A nanobody against a RelE/ParE family toxin

A glutamate juts from a helix of the target, a type II toxin-antitoxin system RelE/ParE family toxin from Stenotrophomonas. The starting nanobody covers this helix and runs its CDR3 loop along a nearby strand. All structures and outcomes here come from computation, and none has been measured in an experiment.

Target sequence: MKNTDDSSKRKTKTKTAGNKKTQERTKPSPRTVVIDKKVHKDLEKLPEWARDVFLGDLELISIGERPFSDEEPLFSAGDGVMELKVQGRPAYRCMYHLNSPGKVMVLHATAKTTQGQDKKLVATTKARLKSLK

Starting nanobody: QVQLQESGGGLVQAGSSLRLACAATGSTFSSYNPGWYRQAPGKQRGMVAIIFPSGITPYADSVKGRFTISRDNAKNTVYLQMNSLKPEDTATYYCHATEVLEDGYELIMDHYWGQGTQVTVSS

Here is the predicted structure of the unmutated complex.
Amino acid sequence: MKNTDDSSKRKTKTKTAGNKKTQERTKPSPRTVVIDKKVHKDLEKLPEWARDVFLGDLELISIGERPFSDEEPLFSAGDGVMELKVQGRPAYRCMYHLNSPGKVMVLHATAKTTQGQDKKLVATTKARLKSLK
Amino acid sequence: QVQLQESGGGLVQAGSSLRLACAATGSTFSSYNPGWYRQAPGKQRGMVAIIFPSGITPYADSVKGRFTISRDNAKNTVYLQMNSLKPEDTATYYCHATEVLEDGYELIMDHYWGQGTQVTVSS
């Protein structure tokens, strides 16, 4: 059931040595995904396919797996905030936080209509992170 | 509570095909994202394929074009057709399903896993 992550970037022949791995993966117990009313409404505004992709990503994250979509930290919205990215026209974003032991707190999901950092996206995410306190 | 039971694993030669099945009992499959995952010895468990309610079926890059996920709602069963098997496909394959619960203003995702079925591909 538990897994370890394998990462190798070099095209080295090298290392026929296998990945280092612990017997018991150190990742935590599965987390619960929490989607409140505001975030549920955000997801309902997305096309069904984009909503499905993000929900699948969150399922993977909740069991300690890497998401299907690309992701990056969103430091401007707060420490520990992650941004899931689905490319396209428009692009879509879903922000979450590993706030409490055992939980993945989903903060916001939206179409991204700007080329640069979306100030509204960041402000909404930041406000919702703050309201978790 | 849903219970998931995988079947169809075995030992096969490279280039062969296998079909895995995952039958749900105790409840109907959730409409959200049933899927197949696999774990090789010494590796982390990874996604193989997911079937979304919309009909979109994401696959891991390593299995695209060779594996096909499908579901039969009448039999409450999800399948993984595995063609052109390679030794790298050797792993324990797990069925996974999610139950989404509404709790006031929140949605909670709970996870269910099967016990796994072994697939071994020899060269």
């Amino acid at each position: 059931m538990k897994n370890t992550d394998d990462s190798s970037k070099r095209k080295t022949k090298t290392k026929t040595a296998g990945n280092k791995k612990t017997q018991e993966r150190t990742k935590p117990s599965p987390r619960t995904v929490v989607i409140d009313k505001k975030v549920h409404k955000d997801l309902e505004k997305l096309p069904e396919w984009a909503r499905d992709v993000f929900l699948g990503d969150l399922e993977l994250i909740s069991i300690g797996e890497r998401p299907f979509s690309d992701e990056e930290p969103l430091f401007s919205a707060g420490d520990g905030v992650m941004e899931l990215k689905v490319q396209g026209r428009p692009a879509y974003r879903c922000m979450y936080h590993l706030n409490s032991p055992g939980k993945v707190m989903v903060l916001h999901a939206t179409a991204k209509t700007t080329q640069g950092q979306d100030k509204k996206l960041v402000a909404t995410t930041k406000a919702r992170l703050k309201s978790l306190k | 509570q849903v219970q998931l039971q995988e079947s169809g694993g075995g030992l096969v030669q490279a280039g062969s095909s296998l079909r895995l099945a995952c039958a749900a009992t105790g409840s109907t499959f959730s409409s959200y994202n049933p899927g197949w995952y696999r774990q090789a010895p010494g590796k982390q468990r990874g996604m193989v394929a997911i079937i979304f309610p919309s009909g979109i079926t994401p696959y891991a890059d390593s299995v695209k074009g060779r594996f096909t996920i499908s579901r039969d709602n009448a039999k409450n069963t999800v399948y993984l057709q595995m063609n052109s098997l390679k030794p790298e496909d050797t792993a324990t394959y797990y069925c996974h399903a999610t139950e989404v619960l509404e709790d006031g203003y929140e949605l909670i995702m709970d996870h269910y896993w099967g016990q796994g079925t072994q697939v071994t591909v020899s060269s």

Residues are numbered sequentially along each chain, without an antibody numbering scheme, which makes that glutamate the target's E59. Mutations are always in the binder, and each variant is built on the best design so far, called the current lead.

Binder T98 hydrogen bonds to target E59 and packs against it, while binder E106 touches target V34. Is predicted binding impaired by T to K at position 98 with E to G at position 106? Yes, it is impaired, and the starting design stays. No reliable pose emerges. Lysine complements glutamate in charge but may be too long here, and glycine may loosen CDR3.

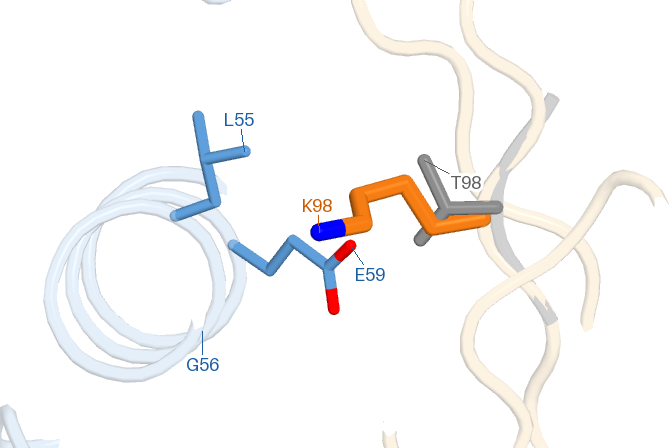
T to K at position 98 near target L55, G56 and E59, with the variant overlaid on the earlier pose, the old side chain gray, the new one orange and target residues blue. These views use one predicted model apiece and draw its polar contacts as dashes; the text follows the consensus of the predictions, so the two can differ.

Binder L107 packs on target I35, and their backbones share a hydrogen bond. Is the variant with L to I at position 107 predicted to bind worse than the current lead? No, it does better and becomes the lead. The pose shifts, and I107 keeps both interactions while also reaching target H40. Isoleucine branches close to the backbone and favors extended chain, which probably suits pairing with a strand.

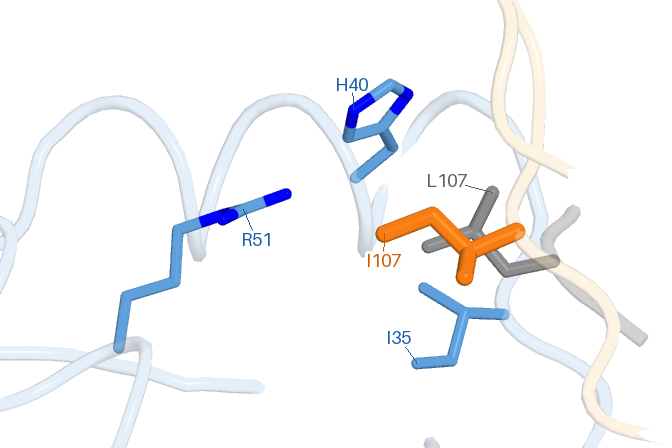
L to I at position 107 near target I35, H40 and R51, with the old binder overlaid on the new pose.

In CDR1, binder N33 hydrogen bonds to target E59. Suppose someone swaps N to S at position 33: would that upgrade predicted binding? Yes, greatly, and the mutation is kept. In a shifted pose, S33 bonds to E59 and the backbone of target G56, and packs on G56 and L60. Binder S31 now bonds to E59 too, and binder Y32 meets target D52 and L55. The shorter side chain seems to let the whole loop settle against the helix.

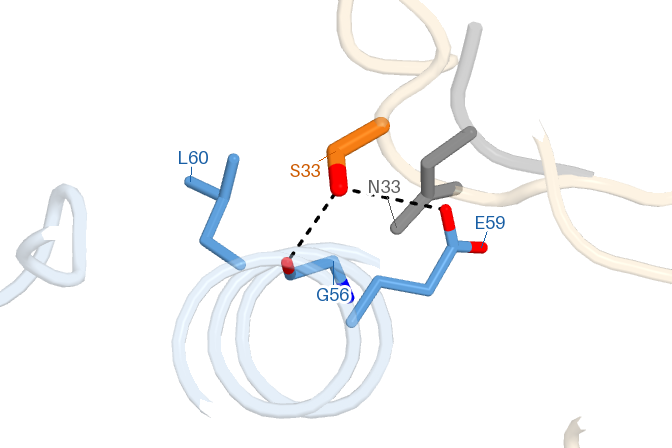
N to S at position 33 near target G56, E59 and L60, with the old binder overlaid on the new pose.

Binder S33 is thus nestled against target G56, E59 and L60, whereas binder I108 only grazes target T32 and V33. What do S to T at position 33 and I to L at position 108 do to computed affinity? It decreases, so neither is kept. L108 packs on target T32 and V34, but the pose moves, T33 scarcely reaches E59, and binder S31 and Y32 lose their bonds to it. Threonine's extra methyl may crowd the helix, though this pair cannot prove it.

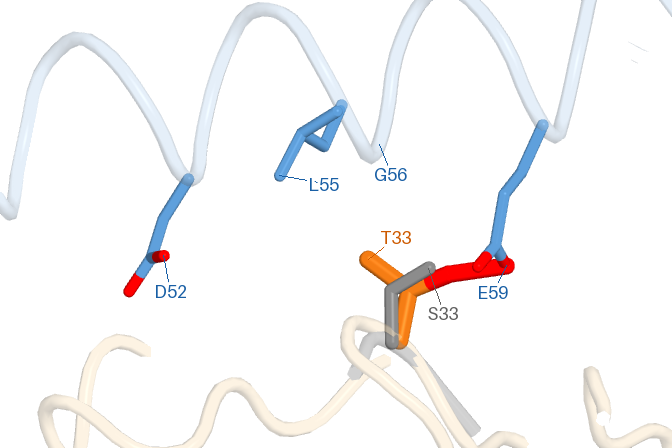
S to T at position 33 near target D52, L55, G56 and E59, with the old binder overlaid on the new pose.

Binder I56 rests on target F68, and binder T98 still bonds to and packs on target E59. With I to P at position 56 and T to A at position 98, is predicted binding stronger or weaker? Stronger, and both mutations carry forward. P56 keeps the F68 contact, and A98 packs on E59 and bonds to it through its backbone. As the pose adjusts, binder H96 reaches E59, although binder S33 gives up its side-chain bond there. Proline may stiffen CDR2 and alanine may make room for the glutamate, but the credit cannot be divided.

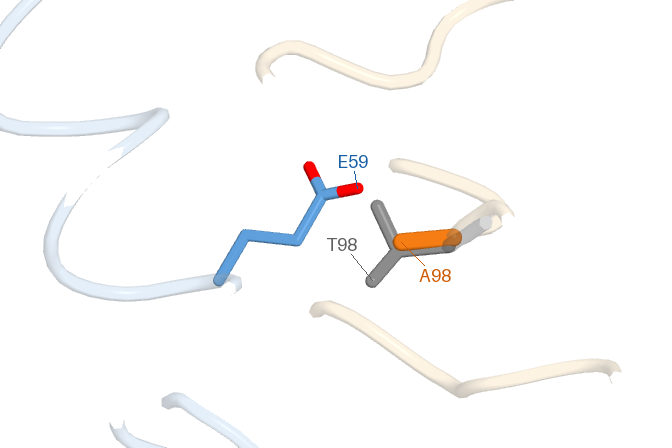
T to A at position 98 beside target E59.

Binder P56 now lies on target F68, and binder A98 on target E59. Does P to Q at position 56 with A to V at position 98 sacrifice predicted binding strength? Yes, a great deal, and the lead stands. Q56 finds no lasting contact, and V98 touches E59 without the backbone bond. The pose shifts, costing binder S31 its bond to E59 and Y32 its packing. Lost nonpolar contact, added bulk or both could be responsible.

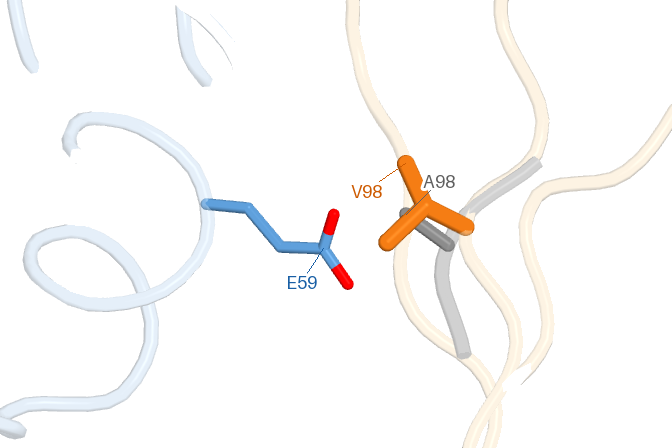
A to V at position 98 beside target E59.

Binder I108 merely brushes target T32 and V33. Is modelled binding impaired by I to W at position 108? No, it is preserved, but without a gain the lead is unchanged. W108 packs on T32, while binder H111 loses its packing on target S62. Such a large ring making so little difference suggests a position with room to spare.

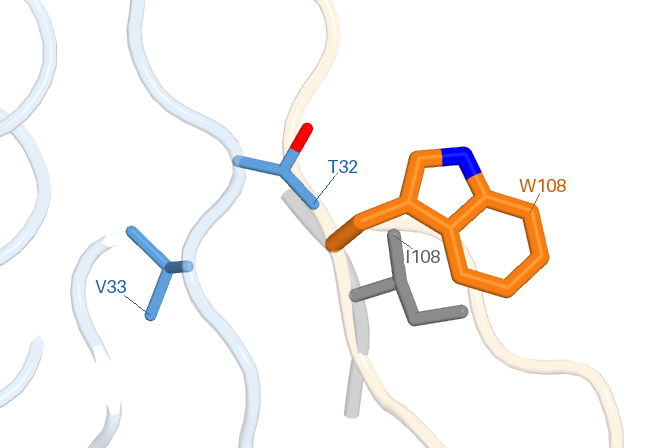
I to W at position 108 near target T32 and V33.

Binder S31 hydrogen bonds to target E59. Is the variant with S to N at position 31 expected to bind worse than the current lead? Yes, far worse, and it is dropped. N31 makes no stable contact, and in the shifted pose binder Y32 loses its backbone bond to E59 and S33 leaves target L60. New bonds to target D52 and T32 elsewhere do not compensate. Asparagine can also donate hydrogen bonds, so serine's short reach is probably what matters.

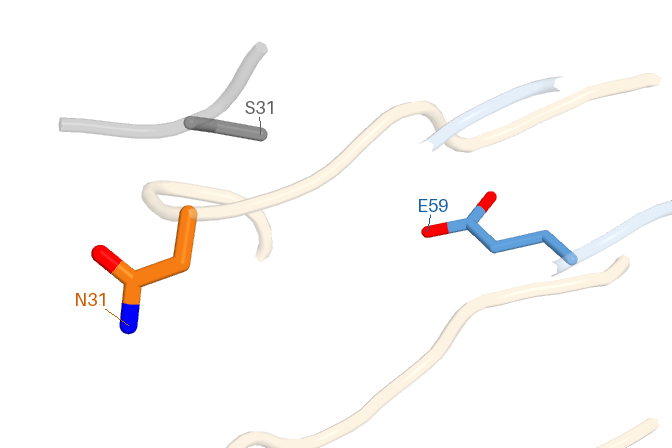
S to N at position 31 near target E59.

Binder S54 sits at the fringe of target W49 and D52. Would swapping S to N at position 54 be an upgrade in the model? No, it is more of a wash, and the lead stays. N54 has no persistent contact, and binder P53 slips off D52. The side chain at 54 apparently contributes little.

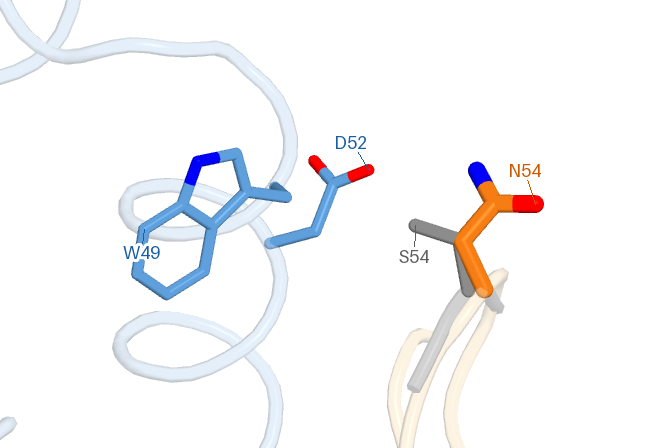
S to N at position 54 near target W49 and D52.

Binder Y32 packs on target D52 and L55 and bonds through its backbone to target E59, while binder I108 skims target T32 and V33. How does computed affinity respond to Y to R at position 32 with I to L at position 108? It falls sharply, and both are discarded. Yet R32 keeps those contacts and adds a salt bridge to D52, and L108 remains marginal. The contacts do not explain the drop. Since position 108 tolerates tryptophan, losing the tyrosine ring is the likelier cause.

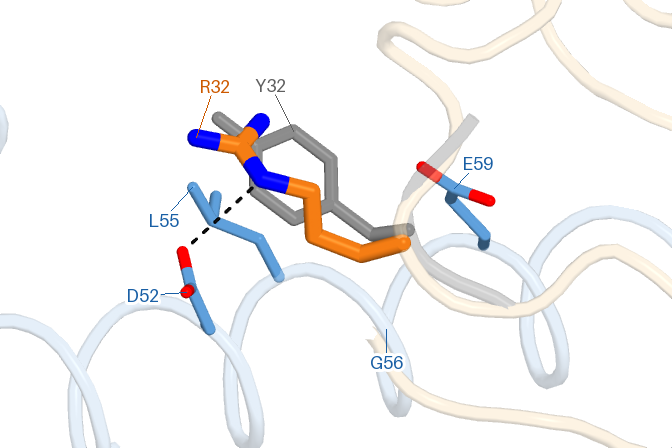
Y to R at position 32 near target D52, L55, G56 and E59, with the old binder overlaid on the new pose.

Binder S54 hardly touches target W49 and D52, whereas binder H111 packs on target P30, E59, S62 and I63 and bonds to S62. Do S to G at position 54 and H to N at position 111 make predicted binding stronger or weaker? Stronger, and this variant takes the lead. N111 retains the S62 bond and I63 packing and adds a bond to the backbone of target R31. G54 has no steady contact, but binder F52 and P53 gain contacts with target D57 and V53, respectively. The compact amide may bridge loop and helix while glycine relaxes CDR2, and either could drive the gain.

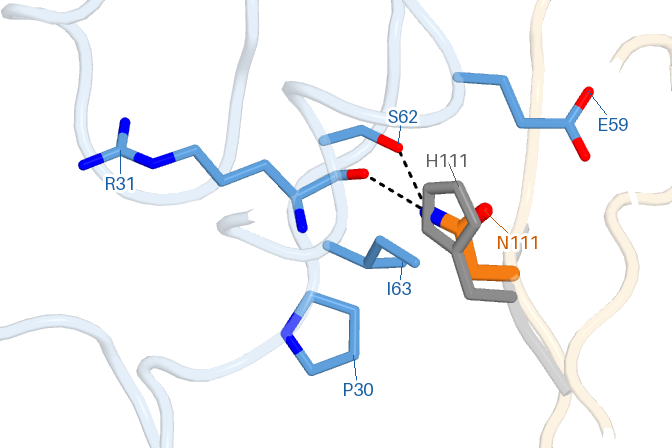
H to N at position 111 among target P30, R31, E59, S62 and I63.

Binder H96 packs on target E59 and I63, and binder N111 links target R31, S62 and I63. Does H to Y at position 96 with N to Y at position 111 sacrifice expected binding strength? Yes, severely, so the lead holds. The model cannot place this variant with confidence. The larger rings plausibly overfill the space along the helix.

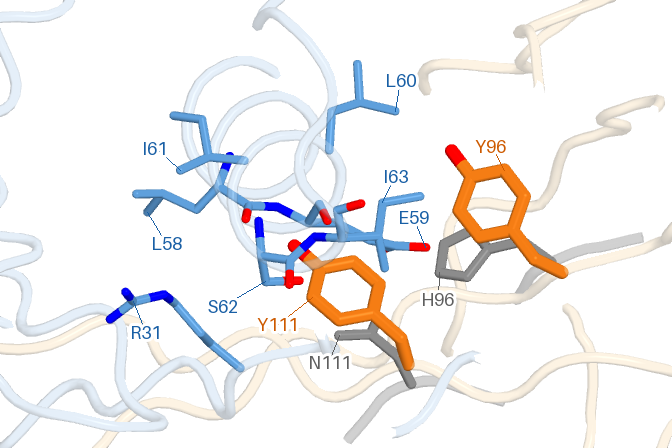
N to Y at position 111 and H to Y at position 96 near target R31 and L58 through I63, with the variant overlaid on the earlier pose.

Binder F52 spreads over target V53, G56, D57, L60 and F68, and binder I108 still grazes target T32 and V33. Is predicted binding impaired by F to M at position 52 with I to L at position 108? No, it is about level, and neither is adopted. M52 touches only G56 and F68, L108 has no steady contact, and binder M109 loses its backbone bond to V33. These losses cost surprisingly little, perhaps because methionine still supplies nonpolar cover.

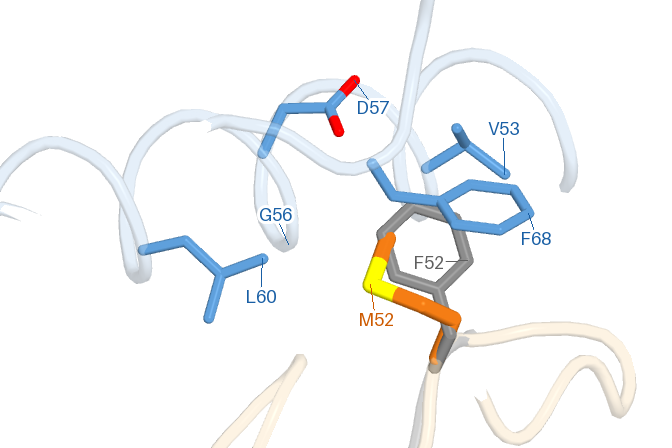
F to M at position 52 near target V53, G56, D57, L60 and F68.

Binder M109 pairs its backbone with target V33 and packs on target V33, L55 and E59. Is the variant with M to L at position 109 predicted to bind worse than the current lead? No, they are comparable, and methionine stays. L109 loses only the L55 contact, suggesting that backbone pairing and a nonpolar side chain suffice.

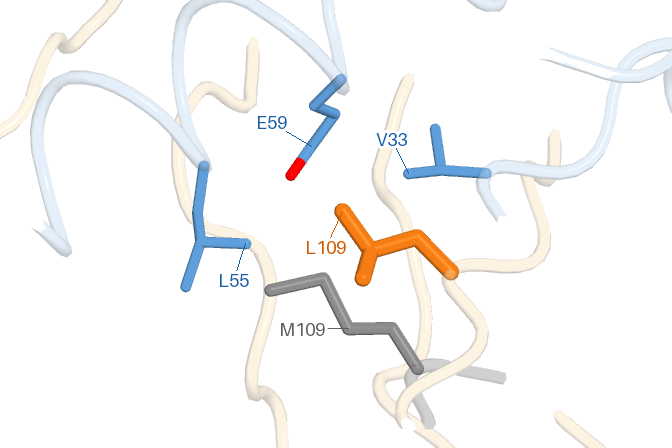
M to L at position 109 near target V33, L55 and E59.

Binder Y32 lies on target D52 and L55 with its backbone bonded to E59, and binder F52 covers the target patch around G56 and F68. Suppose someone tries Y to V at position 32 with F to M at position 52: is that a predicted upgrade? No, it is a steep downgrade and is set aside. V32 keeps L55 and the backbone bond but trades D52 for G56, while M52 again touches only G56 and F68. Because M52 is tolerated in another pairing, suspicion again falls on removing the tyrosine ring.

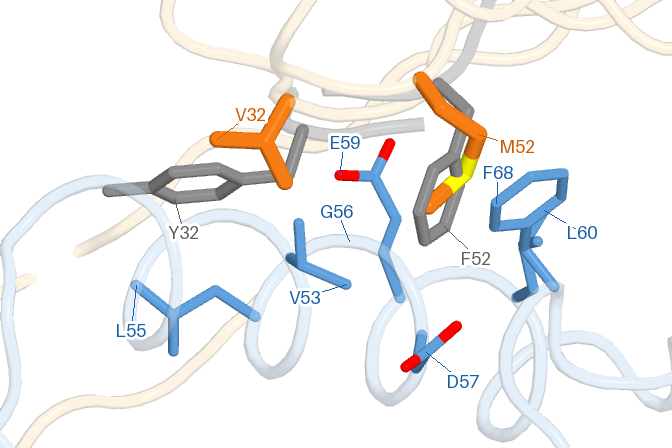
F to M at position 52 and Y to V at position 32 near target V53, L55, G56, D57, E59, L60 and F68.

Binder Y105 packs on target K37 and pairs with its backbone, while binder F52 spans target V53, G56, D57, L60 and F68. What is the effect on modelled affinity of F to M at position 52 with Y to G at position 105? There is no discernible effect, and the lead remains. M52 shows the same reduced footprint, and G105 exchanges K37 for a backbone bond to target H40. This stretch of CDR3 seems able to find another foothold.

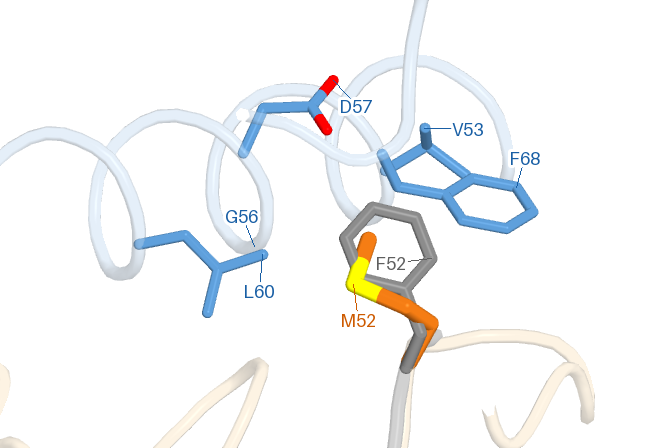
F to M at position 52 beside target V53, G56, D57, L60 and F68.

Binder I50 packs on target L60, and binder G104 lightly touches target H40. With I to Q at position 50 and G to N at position 104, is predicted binding stronger or weaker? Neither, it is about equal, so nothing carries forward. Both contacts persist as before. Glutamine's methylene groups may stand in for isoleucine against L60.

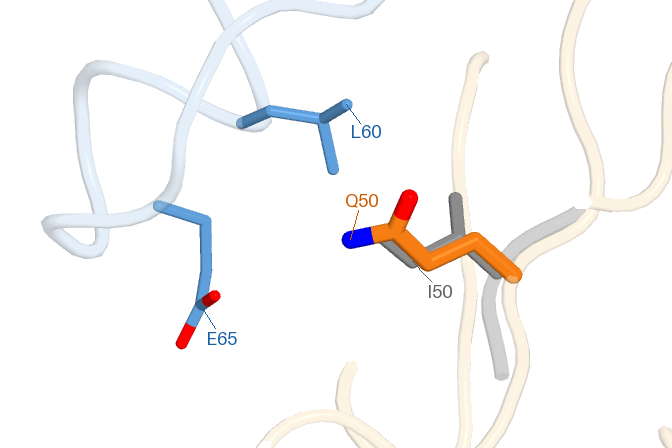
I to Q at position 50 near target L60 and E65.

Binder P34 makes only glancing contact with target E59, and binder F52 packs broadly around target G56 and F68. Does P to L at position 34 with F to M at position 52 sacrifice computed binding strength? Yes, heavily, and the variant is rejected. It yields no dependable pose. Since M52 is tolerated in other variants, leucine is the stronger suspect, as proline may hold the neighboring CDR1 residues in shape.

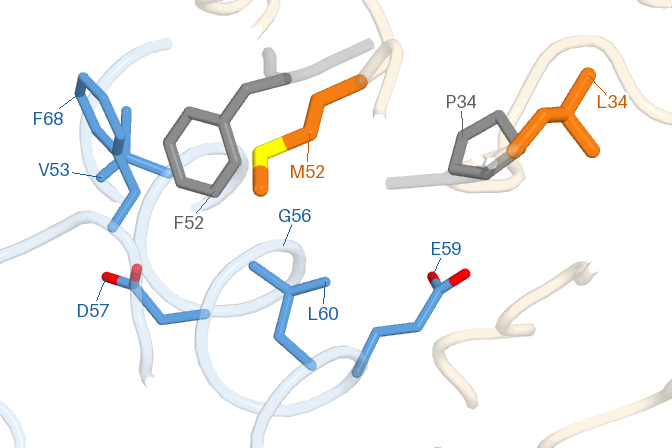
F to M at position 52 and P to L at position 34 near target V53, G56, D57, E59, L60 and F68, with the variant overlaid on the earlier pose.

The best design overall carries S33, G54, P56, A98, I107 and N111 as its mutations. It is predicted to bind far better than the start, with a confidently modelled interface.

Final nanobody: QVQLQESGGGLVQAGSSLRLACAATGSTFSSYSPGWYRQAPGKQRGMVAIIFPGGPTPYADSVKGRFTISRDNAKNTVYLQMNSLKPEDTATYYCHAAEVLEDGYEIIMDNYWGQGTQVTVSS

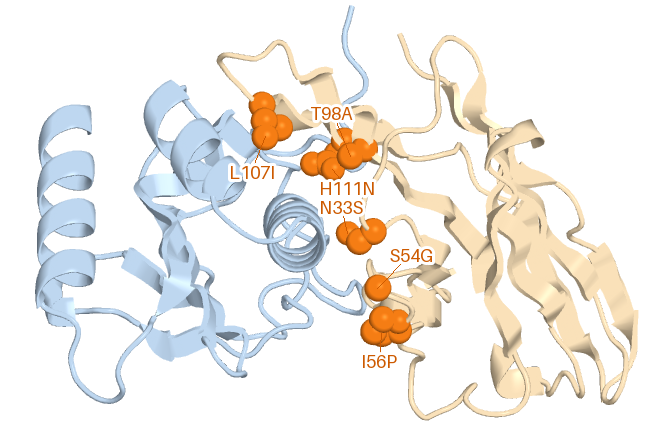
The whole final complex, with the target pale blue, the binder pale orange and side chains that differ from the start shown as orange spheres.

The predictions favor a close fit around target E59 and G56. In the binder, that means small serines at 31 and 33, apparently supported by tyrosine at 32 and proline at 34, with alanine at 98 offering a backbone bond to E59. Along the target strand, they favor backbone pairing with V33 and I35, using isoleucine at binder position 107 and methionine or leucine at 109. Binder F52 and P56 give nonpolar cover to target F68, and N111 bonds to target R31 and S62, although the mutations at 56, 98 and 111 help only as parts of pairs.

Binder positions 50, 52, 54, 104, 105 and 108 look forgiving of the substitutions tried. The models argue against larger side chains at 31 and 33, against replacing Y32 or P34, and probably against added bulk at 96, 98 and 111. Nor do they reward the variants that place a positive charge beside target D52 or E59, where shape and well-placed hydrogen bonds appear to count for more.